Edits to a nanobody designed against an SDR family oxidoreductase

The target is an SDR family oxidoreductase from Halocatena, possibly a single domain of it: MAHDAFGGIDILVNNAGGSFGEDGKVHTVDTSTWEKSLGANLTGPYLCSREVIPLMAEGGGGSIVHVSTANALTGIGATAYSAAKAGLYALSRMIAVHYGPHDIRSNVISLGTIMTEQRQERMNNPPTETHQELLDEYPLGRFGWPEEVADTVLFLASSRSSFVTGVEFPVDGGLTAGLSQQFHRPVSNVEETPHRRSR

The starting nanobody, numbered sequentially along its chain, is the first reference: QVQLVESGGGLVQAGDSLRLSCAASGLSIDYARMGWFRQAPGREREFVASISTSGNTYYGTDSVKGRFAISRDNAKNTMYLQMNSLKPEDTAVYYCAALAITADLTLGIYWGQGTQVTVSS

Structure prediction before any mutation:
């Protein structure tokens, strides 16, 4: 959301939306749920971007950060939500390529599981084995924190990332970097490089 | 904890110059749109100037534009307002402000405590 109190607009964060409860498998999701998901998760960011881009161009540039999901990179989430969030990648690339001459950057962050206050409350109940199985797929061995997401958004919104545009940026603890846990084999003990043994 | 501390205010004569400083802590100004606002007694706070993270500058009124210049020094984590050709109507408390993204991914405004600028005829 941009603030005009400062005499101009140079930052937009598209973080609206969510998953709707009837969102399920491709053949079972209701078309009204599909439409709601597209509206909240794709059309909304499009409309906000549409409104802000001319103002950013007049002001000499800006940065748009779209918040998406690791689910859009894999088949592990809700159908309509994941499809809508994947659409943000294309929207972002259109903005980056076509408005780069106006110093407007556009990037997507793709979140893994983030420990919001609501999710912390649910995780304090004994988690199902499904929750532990998901946690086990994270190379960092944990979910992310809202502050870690905010730090990445700040970087992409600021001039510290002035040459970064048109990218998808995973903030997912490594979730999408490898295959399932049965194929990634983390090092148990970090030892000295073998060729450095004494004598 | 974010803190913004203004300095450099004071009493001056019409036509004089002042440079205001805003030192930030708990926040790197690299990541924030920085601004100056002012408030004369009995009046609403008004926008004076801002500078984006990329260095683009914005000014509130034509009477301020051309006389005031906002700048930043990221190495010192400090923003400045150079005020030239001061007039009695510039008399106000000047506030530093930072527009930054909060942990819930919305934009929030952090305010300084203000520094008094008084311009006498």
């Amino acid at each position: 959301m941009a603030h005009d109190a400062f005499g101009g607009i140079d930052i937009l964060v598209n973080n609206a939306g969510g998953s709707f409860g009837e969102d399920g498998k491709v053949h079972t999701v209701d078309t009204s749920t599909w439409e709601k998901s597209l509206g909240a998760n794709l059309t909304g960011p499009y409309l906000c971007s549409r409104e802000v881009i001319p103002l950013m161009a007049e002001g000499g540039g800006g940065s748009i950060v779209h918040v998406s999901t690791a689910n859009a990179l894999t088949g592990i989430g809700a159908t309509a939500y994941s499809a809508a969030k994947a659409g943000l990648y294309a929207l972002s690339r259109m903005i980056a390529v076509h408005y780069g001459p106006h110093d407007i950057r556009s990037n997507v962050i793709s979140l893994g599981t983030i420990m919001t206050e609501q999710r912390q409350e649910r995780m304090n109940n004994p988690p199902t084995e499904t929750h532990q199985e998901l946690l086990d797929e994270y190379p960092l061995g944990r979910f992310g924190w809202p502050e870690e997401v905010a730090d990445t958004v700040l970087f992409l919104a600021s001039s510290r990332s002035s040459f970064v545009t048109g990218v998808e940026f995973p903030v997912d603890g490594g979730l999408t970097a490898g295959l399932s846990q049965q194929f990634h084999r983390p090092v148990s003990n970090v030892e000295e490089t073998p060729h450095r043994r004494s004598r | 904890q974010v803190q913004l501390v203004e300095s450099g205010g004071g009493l001056v004569q019409a036509g004089d110059s002042l440079r205001l400083s805003c030192a930030a802590s708990g926040l790197s100004i690299d990541y924030a749109r920085m601004g100056w606002f002012r408030q004369a007694p009995g009046r609403e706070r008004e926008f004076v100037a801002s500078i984006s993270t990329s260095g683009n500058t914005y000014y509130g009124t034509d009477s301020v534009k051309g006389r005031f210049a906002i700048s930043r020094d990221n190495a010192k984590n400090t923003m400045y307002l150079q005020m030239n050709s001061l007039k009695p109507e510039d008399t106000a408390v000047y506030y530093c402000a930072a527009l930054a993204i909060t942990a819930d991914l919305t934009l929030g405004i952090y305010w300084g405590q203000g520094t008094q600028v008084t311009v006498s005829s």

All structures here are predicted, and every effect on binding is a model's judgment of the interface, not a measurement.

Mutant 1 combines M34V in CDR1 with L99T in CDR3. The binder's M34 only grazes target F6, while L99 rests against target H3 and F6. Predicted binding is weaker, and the model cannot place the mutant reliably. Threonine is shorter and more polar than leucine and may cover the F6 ring less well, though M34V could also contribute.

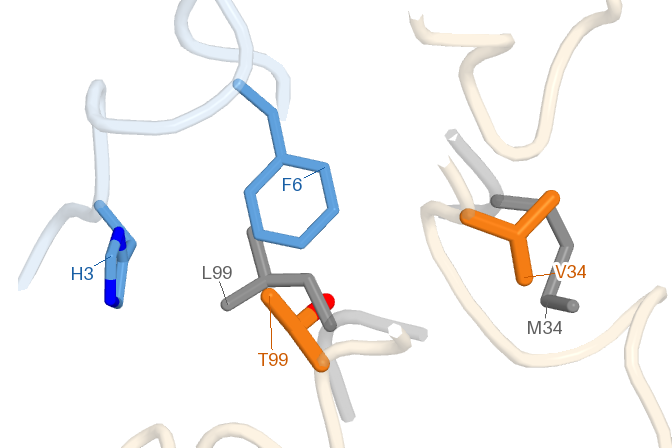
L99T and M34V near target H3 and F6, with old side chains in gray, new ones in orange and target residues in blue. In every panel, a dashed line is a polar contact in that particular model; the text goes by what most predictions agree on, which may be fewer bonds.

Mutant 2 makes I101V and L105R, both in CDR3. I101 touches target V13, V153 and L154, and L105 sits among target N15, V149, A150 and V153. The modelled interface deteriorates sharply, leaving no trustworthy pose. A long, charged arginine seems a poor match for this mostly nonpolar patch, but the two edits are not separated.

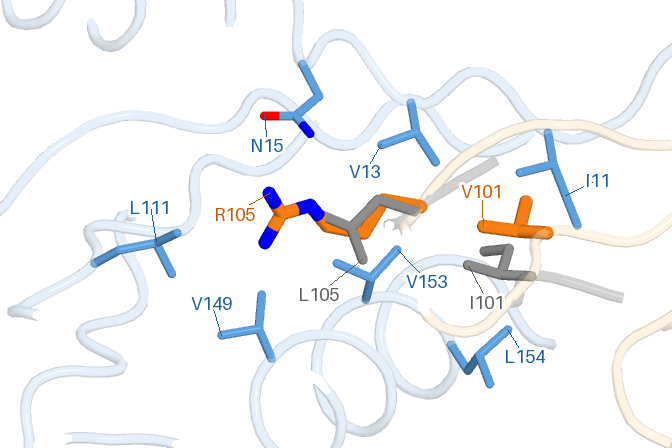
L105R and I101V with target V13, N15, V149, V153 and L154.

Mutant 3 carries R33S and G35F in CDR1. R33 forms a salt bridge with target D10, hydrogen bonds to the backbone of target F6, and lies against F6, G8 and D10. G35 has only marginal contact with target F6. By the model, this mutant is far less likely to bind, and its position on the target is uncertain. Serine cannot supply the arginine's charge or reach, and phenylalanine adds a ring where there was no side chain, so either could be responsible.

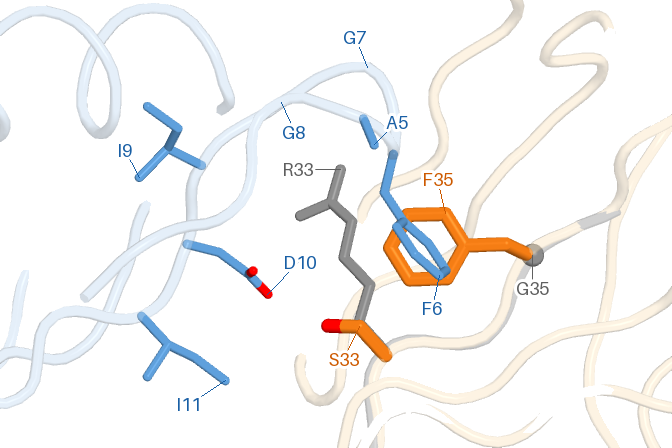
R33S and G35F, laid onto the reference pose, beside target F6, G8 and D10.

Mutant 4 has L99Y and A103D in CDR3. L99 contacts target H3 and F6, and A103 brushes target P146 and A150. It comes out far behind in the prediction, without a dependable binding mode. Tyrosine may crowd the F6 site, or aspartate may be unwelcome near the target's acidic E147.

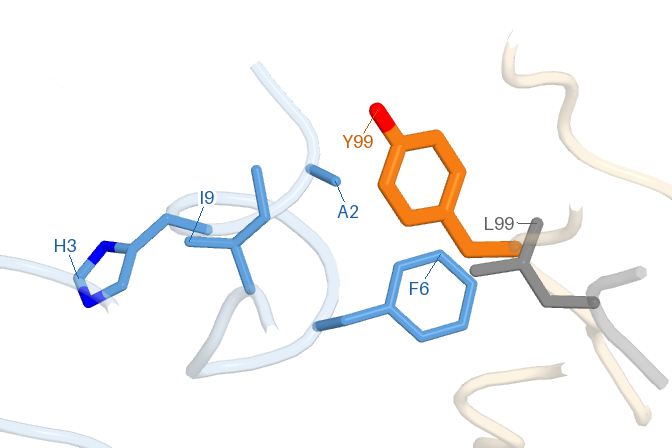
L99Y near target A2, H3, F6 and I9.

Mutant 5 pairs Y58T in CDR2 with I101V in CDR3. Y58 leans on target G59 and hydrogen bonds to its backbone, while I101 touches target V13, V153 and L154. The modelled interface improves, and this becomes the reference. T58 now meets target G7, and V101 keeps V153 and L154 but gives up V13. Elsewhere, binder L107 gains target I11, and binder R33 fits less closely against target D10 while keeping the salt bridge. The smaller side chains may let the nanobody settle differently, although neither edit can take the credit alone. Valine is evidently tolerated at 101, which points to L105R as the trouble in mutant 2.

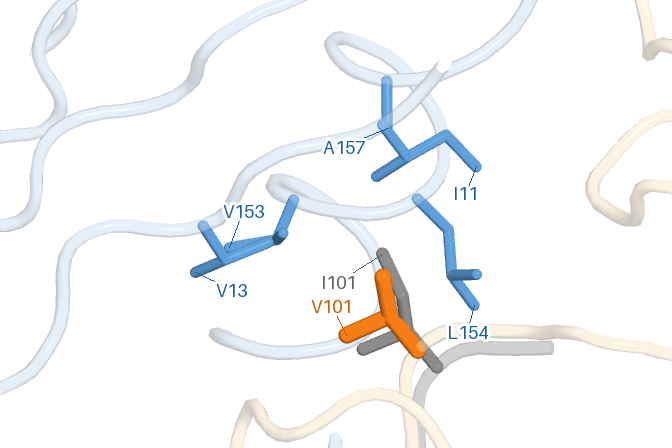
I101V among target I11, V13, V153, L154 and A157.

Mutant 6 introduces R33I in CDR1 and L105N in CDR3. R33 lies along target F6 and G8 and pairs with D10, and L105 fills the patch of target N15, V149, A150 and V153. Predicted affinity decreases steeply, and no convincing pose emerges. One edit removes a salt bridge and the other puts a polar amide on a greasy surface. Both are plausible causes.

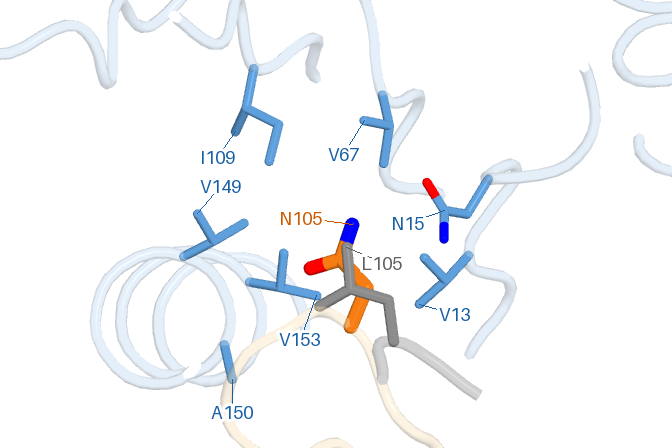
L105N, laid onto the reference pose, with target N15, V149, A150 and V153.

Mutant 7 trims two side chains, with Y31F in CDR1 and T53S in CDR2. Y31 rests on target L154, S158 and R160. T53 touches target S158, and its backbone hydrogen bonds to target S159. The mutant comes out behind in the prediction. F31 keeps the tyrosine's partners, while S53 keeps the backbone bond but loses S158. Binder R33 also loses target G8, and binder S52 loses target D10. The threonine methyl may help seat CDR2, though it is not tested alone.

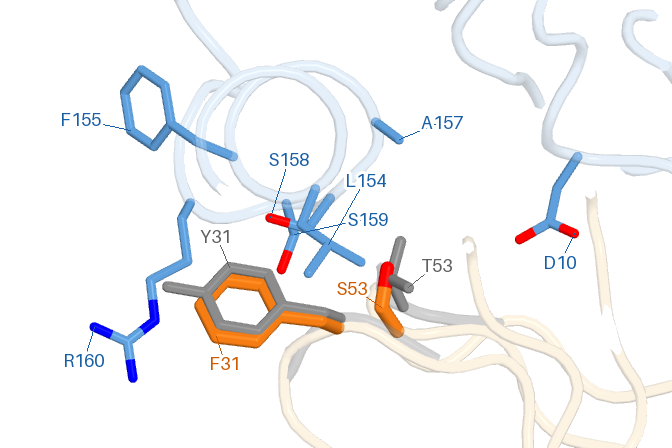
Y31F and T53S near target D10, L154, S158, S159 and R160.

Mutant 8 is the single edit G35I in CDR1, where the glycine only just reaches target F6. Predicted binding is much weaker, and the model finds no reliable placement. Binder F37, F47, S50, A97, L99 and I109 all surround that target ring, so the glycine probably leaves the space it occupies. Isoleucine would fill this space or disturb the fold around it, as could the phenylalanine of mutant 3.

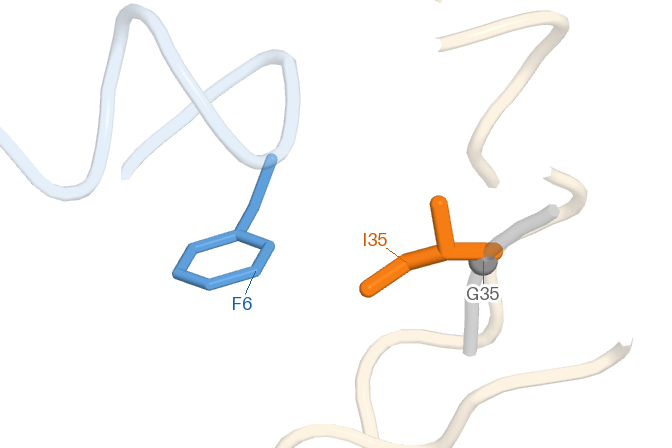
G35I next to target F6.

Mutant 9 joins D30N in CDR1 to L105N in CDR3. D30 lies against target R160 and forms a salt bridge with it, and L105 contacts target N15, V149, A150 and V153. The result is far less likely to bind, by the model, with no well-defined pose. L105N is shared with mutant 6, which makes it a suspect, but neutralizing D30 may add its own cost.

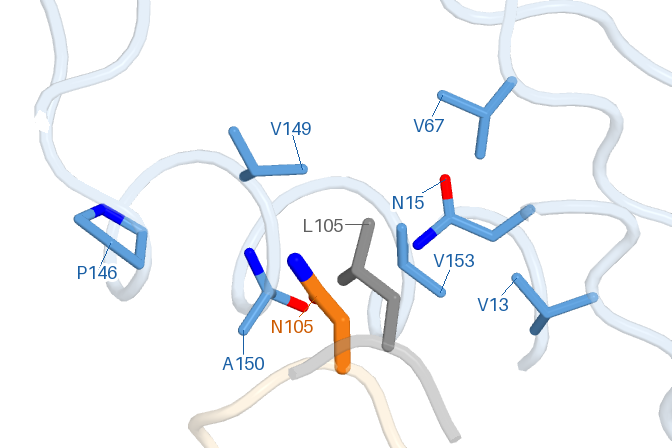
L105N with target V13, N15, V149, A150 and V153.

Mutant 10 combines Y31F in CDR1 with A103I in CDR3. Y31 touches target L154, S158 and R160, and A103 skims target P146 and A150. Predicted affinity increases, and both edits are carried forward. F31 keeps the same neighbors, while I103 now lies against target P146 and E147. The added nonpolar contact at the start of that helix is a likely source of the gain, though A103I is not isolated. The tyrosine hydroxyl appears dispensable, which casts more suspicion on T53S in mutant 7.

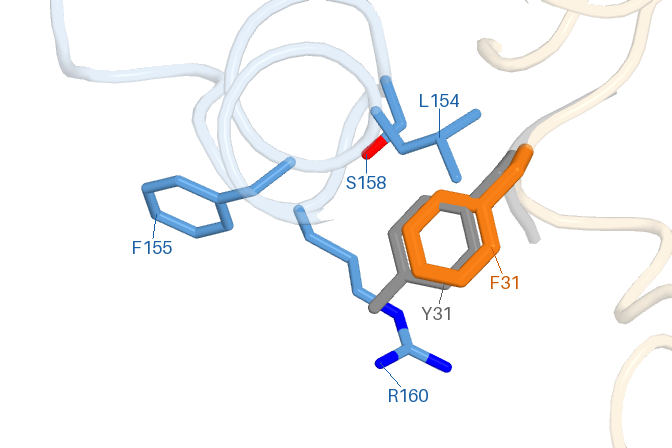
Y31F beside target L154, F155, S158 and R160.

Mutant 11 makes R33S alone. This CDR1 arginine contacts target F6 and G8 and forms the salt bridge with target D10. The modelled interface deteriorates greatly, and the nanobody cannot be placed with confidence. Losing the arginine is therefore enough by itself. Its length and positive charge both seem suited to this site, consistent with the serine and isoleucine of mutants 3 and 6.

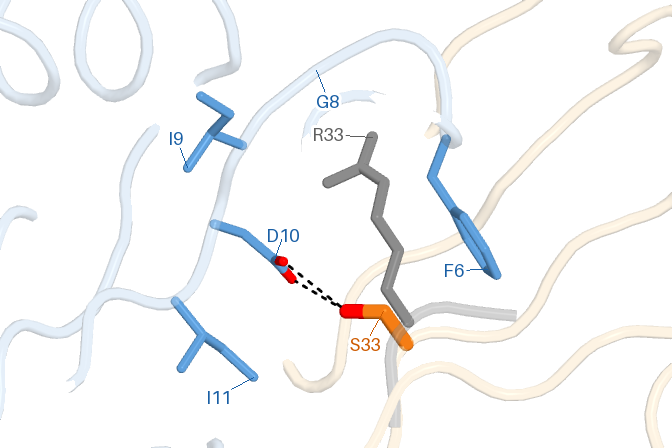
R33S near target F6, G8, I9, D10 and I11.

Mutant 12 carries T53N in CDR2 and L105V in CDR3. The backbone of T53 now hydrogen bonds to target D10 and S159, and L105 touches target N15, V149, A150 and V153. In the prediction, it falls far behind the reference. N53 bonds to the backbone of S159 but no longer to D10, and binder N56 loses its hydrogen bond and contact with target G60. V105 keeps N15, V149 and V153 and adds a backbone hydrogen bond to N15, but loses A150. A loosened CDR2 and an underfilled patch could each explain the drop.

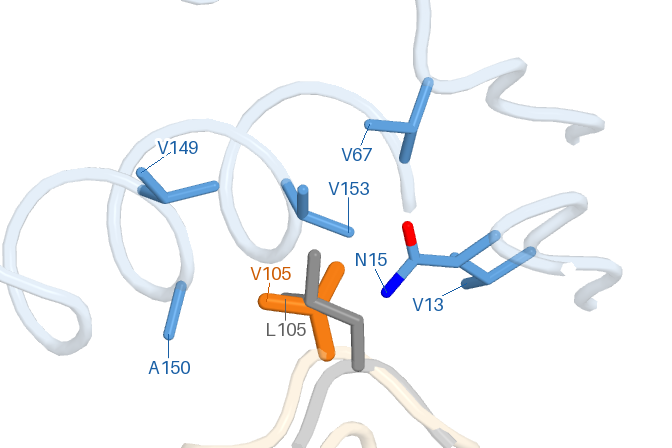
L105V among target N15, V149, A150 and V153.

Mutant 13 has S54G in CDR2 and T106S in CDR3. S54 lightly touches target S159, and T106 has no persistent contact with the target. Predicted binding is stronger, so this is the new reference. Neither new residue adds a contact, but binder T53 gains a further hydrogen bond to target D10. A flexible glycine next door might let T53 adjust, although the effect is indirect and T106S may share in it.

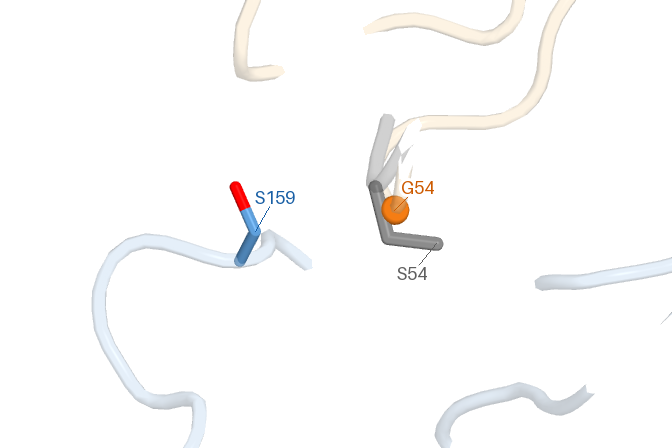
S54G near target S159.

Mutant 14 is I29V in CDR1, at a residue with no lasting target contact. It is more likely to bind, by the model, and becomes the reference. V29 also stays off the target. Binder T53 gains target I11, while binder D30 lies less closely against target R160 but retains the salt bridge. A shift in how the loops sit is possible, but the contacts do not clearly explain the gain.

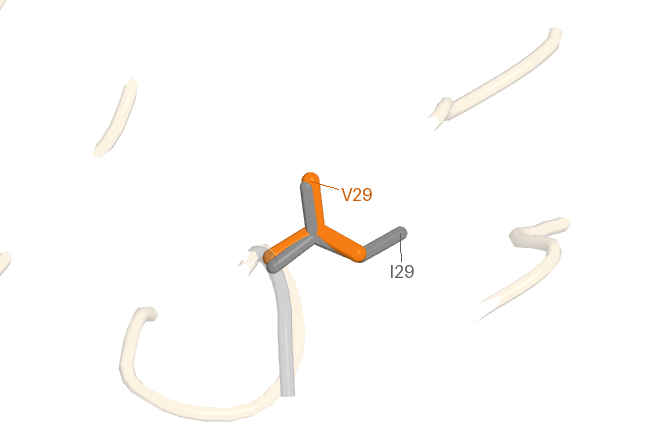
I29V, with no target residue close enough to be drawn.

Mutant 15 is L105Y in CDR3, replacing the leucine that contacts target N15, V149, A150 and V153. Predicted affinity decreases markedly. Y105 touches target N15, P146 and V149 but loses A150 and V153. Binder I103 loses target P146, and binder S28 loses a hydrogen bond to target R160. The ring seems too large for the leucine's place and may displace its neighbors. Together with the arginine, asparagine and valine mutants, this suggests that both size and nonpolar character matter here.

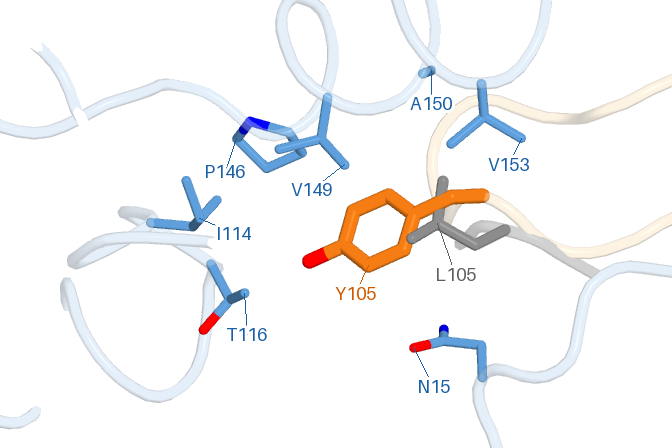
L105Y near target N15, P146, V149, A150 and V153.

The best design is mutant 14, which carries I29V, Y31F, S54G, Y58T, I101V, A103I and T106S. It comes out far ahead of the start in the prediction, with a confidently modelled interface.

Its sequence is: QVQLVESGGGLVQAGDSLRLSCAASGLSVDFARMGWFRQAPGREREFVASISTGGNTTYGTDSVKGRFAISRDNAKNTMYLQMNSLKPEDTAVYYCAALAVTIDLSLGIYWGQGTQVTVSS

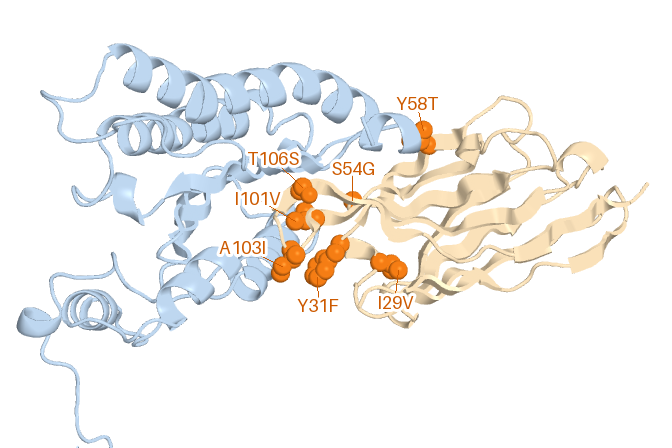
The final complex, with the target in pale blue, the binder in pale orange and the side chains that differ from the start as orange spheres.

The predictions favor a binder that encloses target F6 in a largely nonpolar pocket, here built from F37, F47, S50, A97, L99 and I109, with glycine at 35 leaving room. They favor arginine at binder 33 to pair with target D10, and threonine at 53 to hydrogen bond with target D10 and S159. Target R160 is met by binder S28, D30 and F31, though the need for a charge at 30 is not tested alone.

Along the target helix from P146 to L154, the predictions favor aliphatic side chains of the right size: leucine at binder 105 above all, with valine at 101 and isoleucine at 103. Smaller residues at binder 29, 54, 58 and 106 also accompany predicted gains, though only I29V is isolated. The model disfavors bulk at 35, loss of the arginine at 33, and tyrosine at 105. On the less certain evidence of paired edits, it also disfavors charged, polar or shorter residues at 105, aspartate at 103, and the replacements tried for T53 and L99.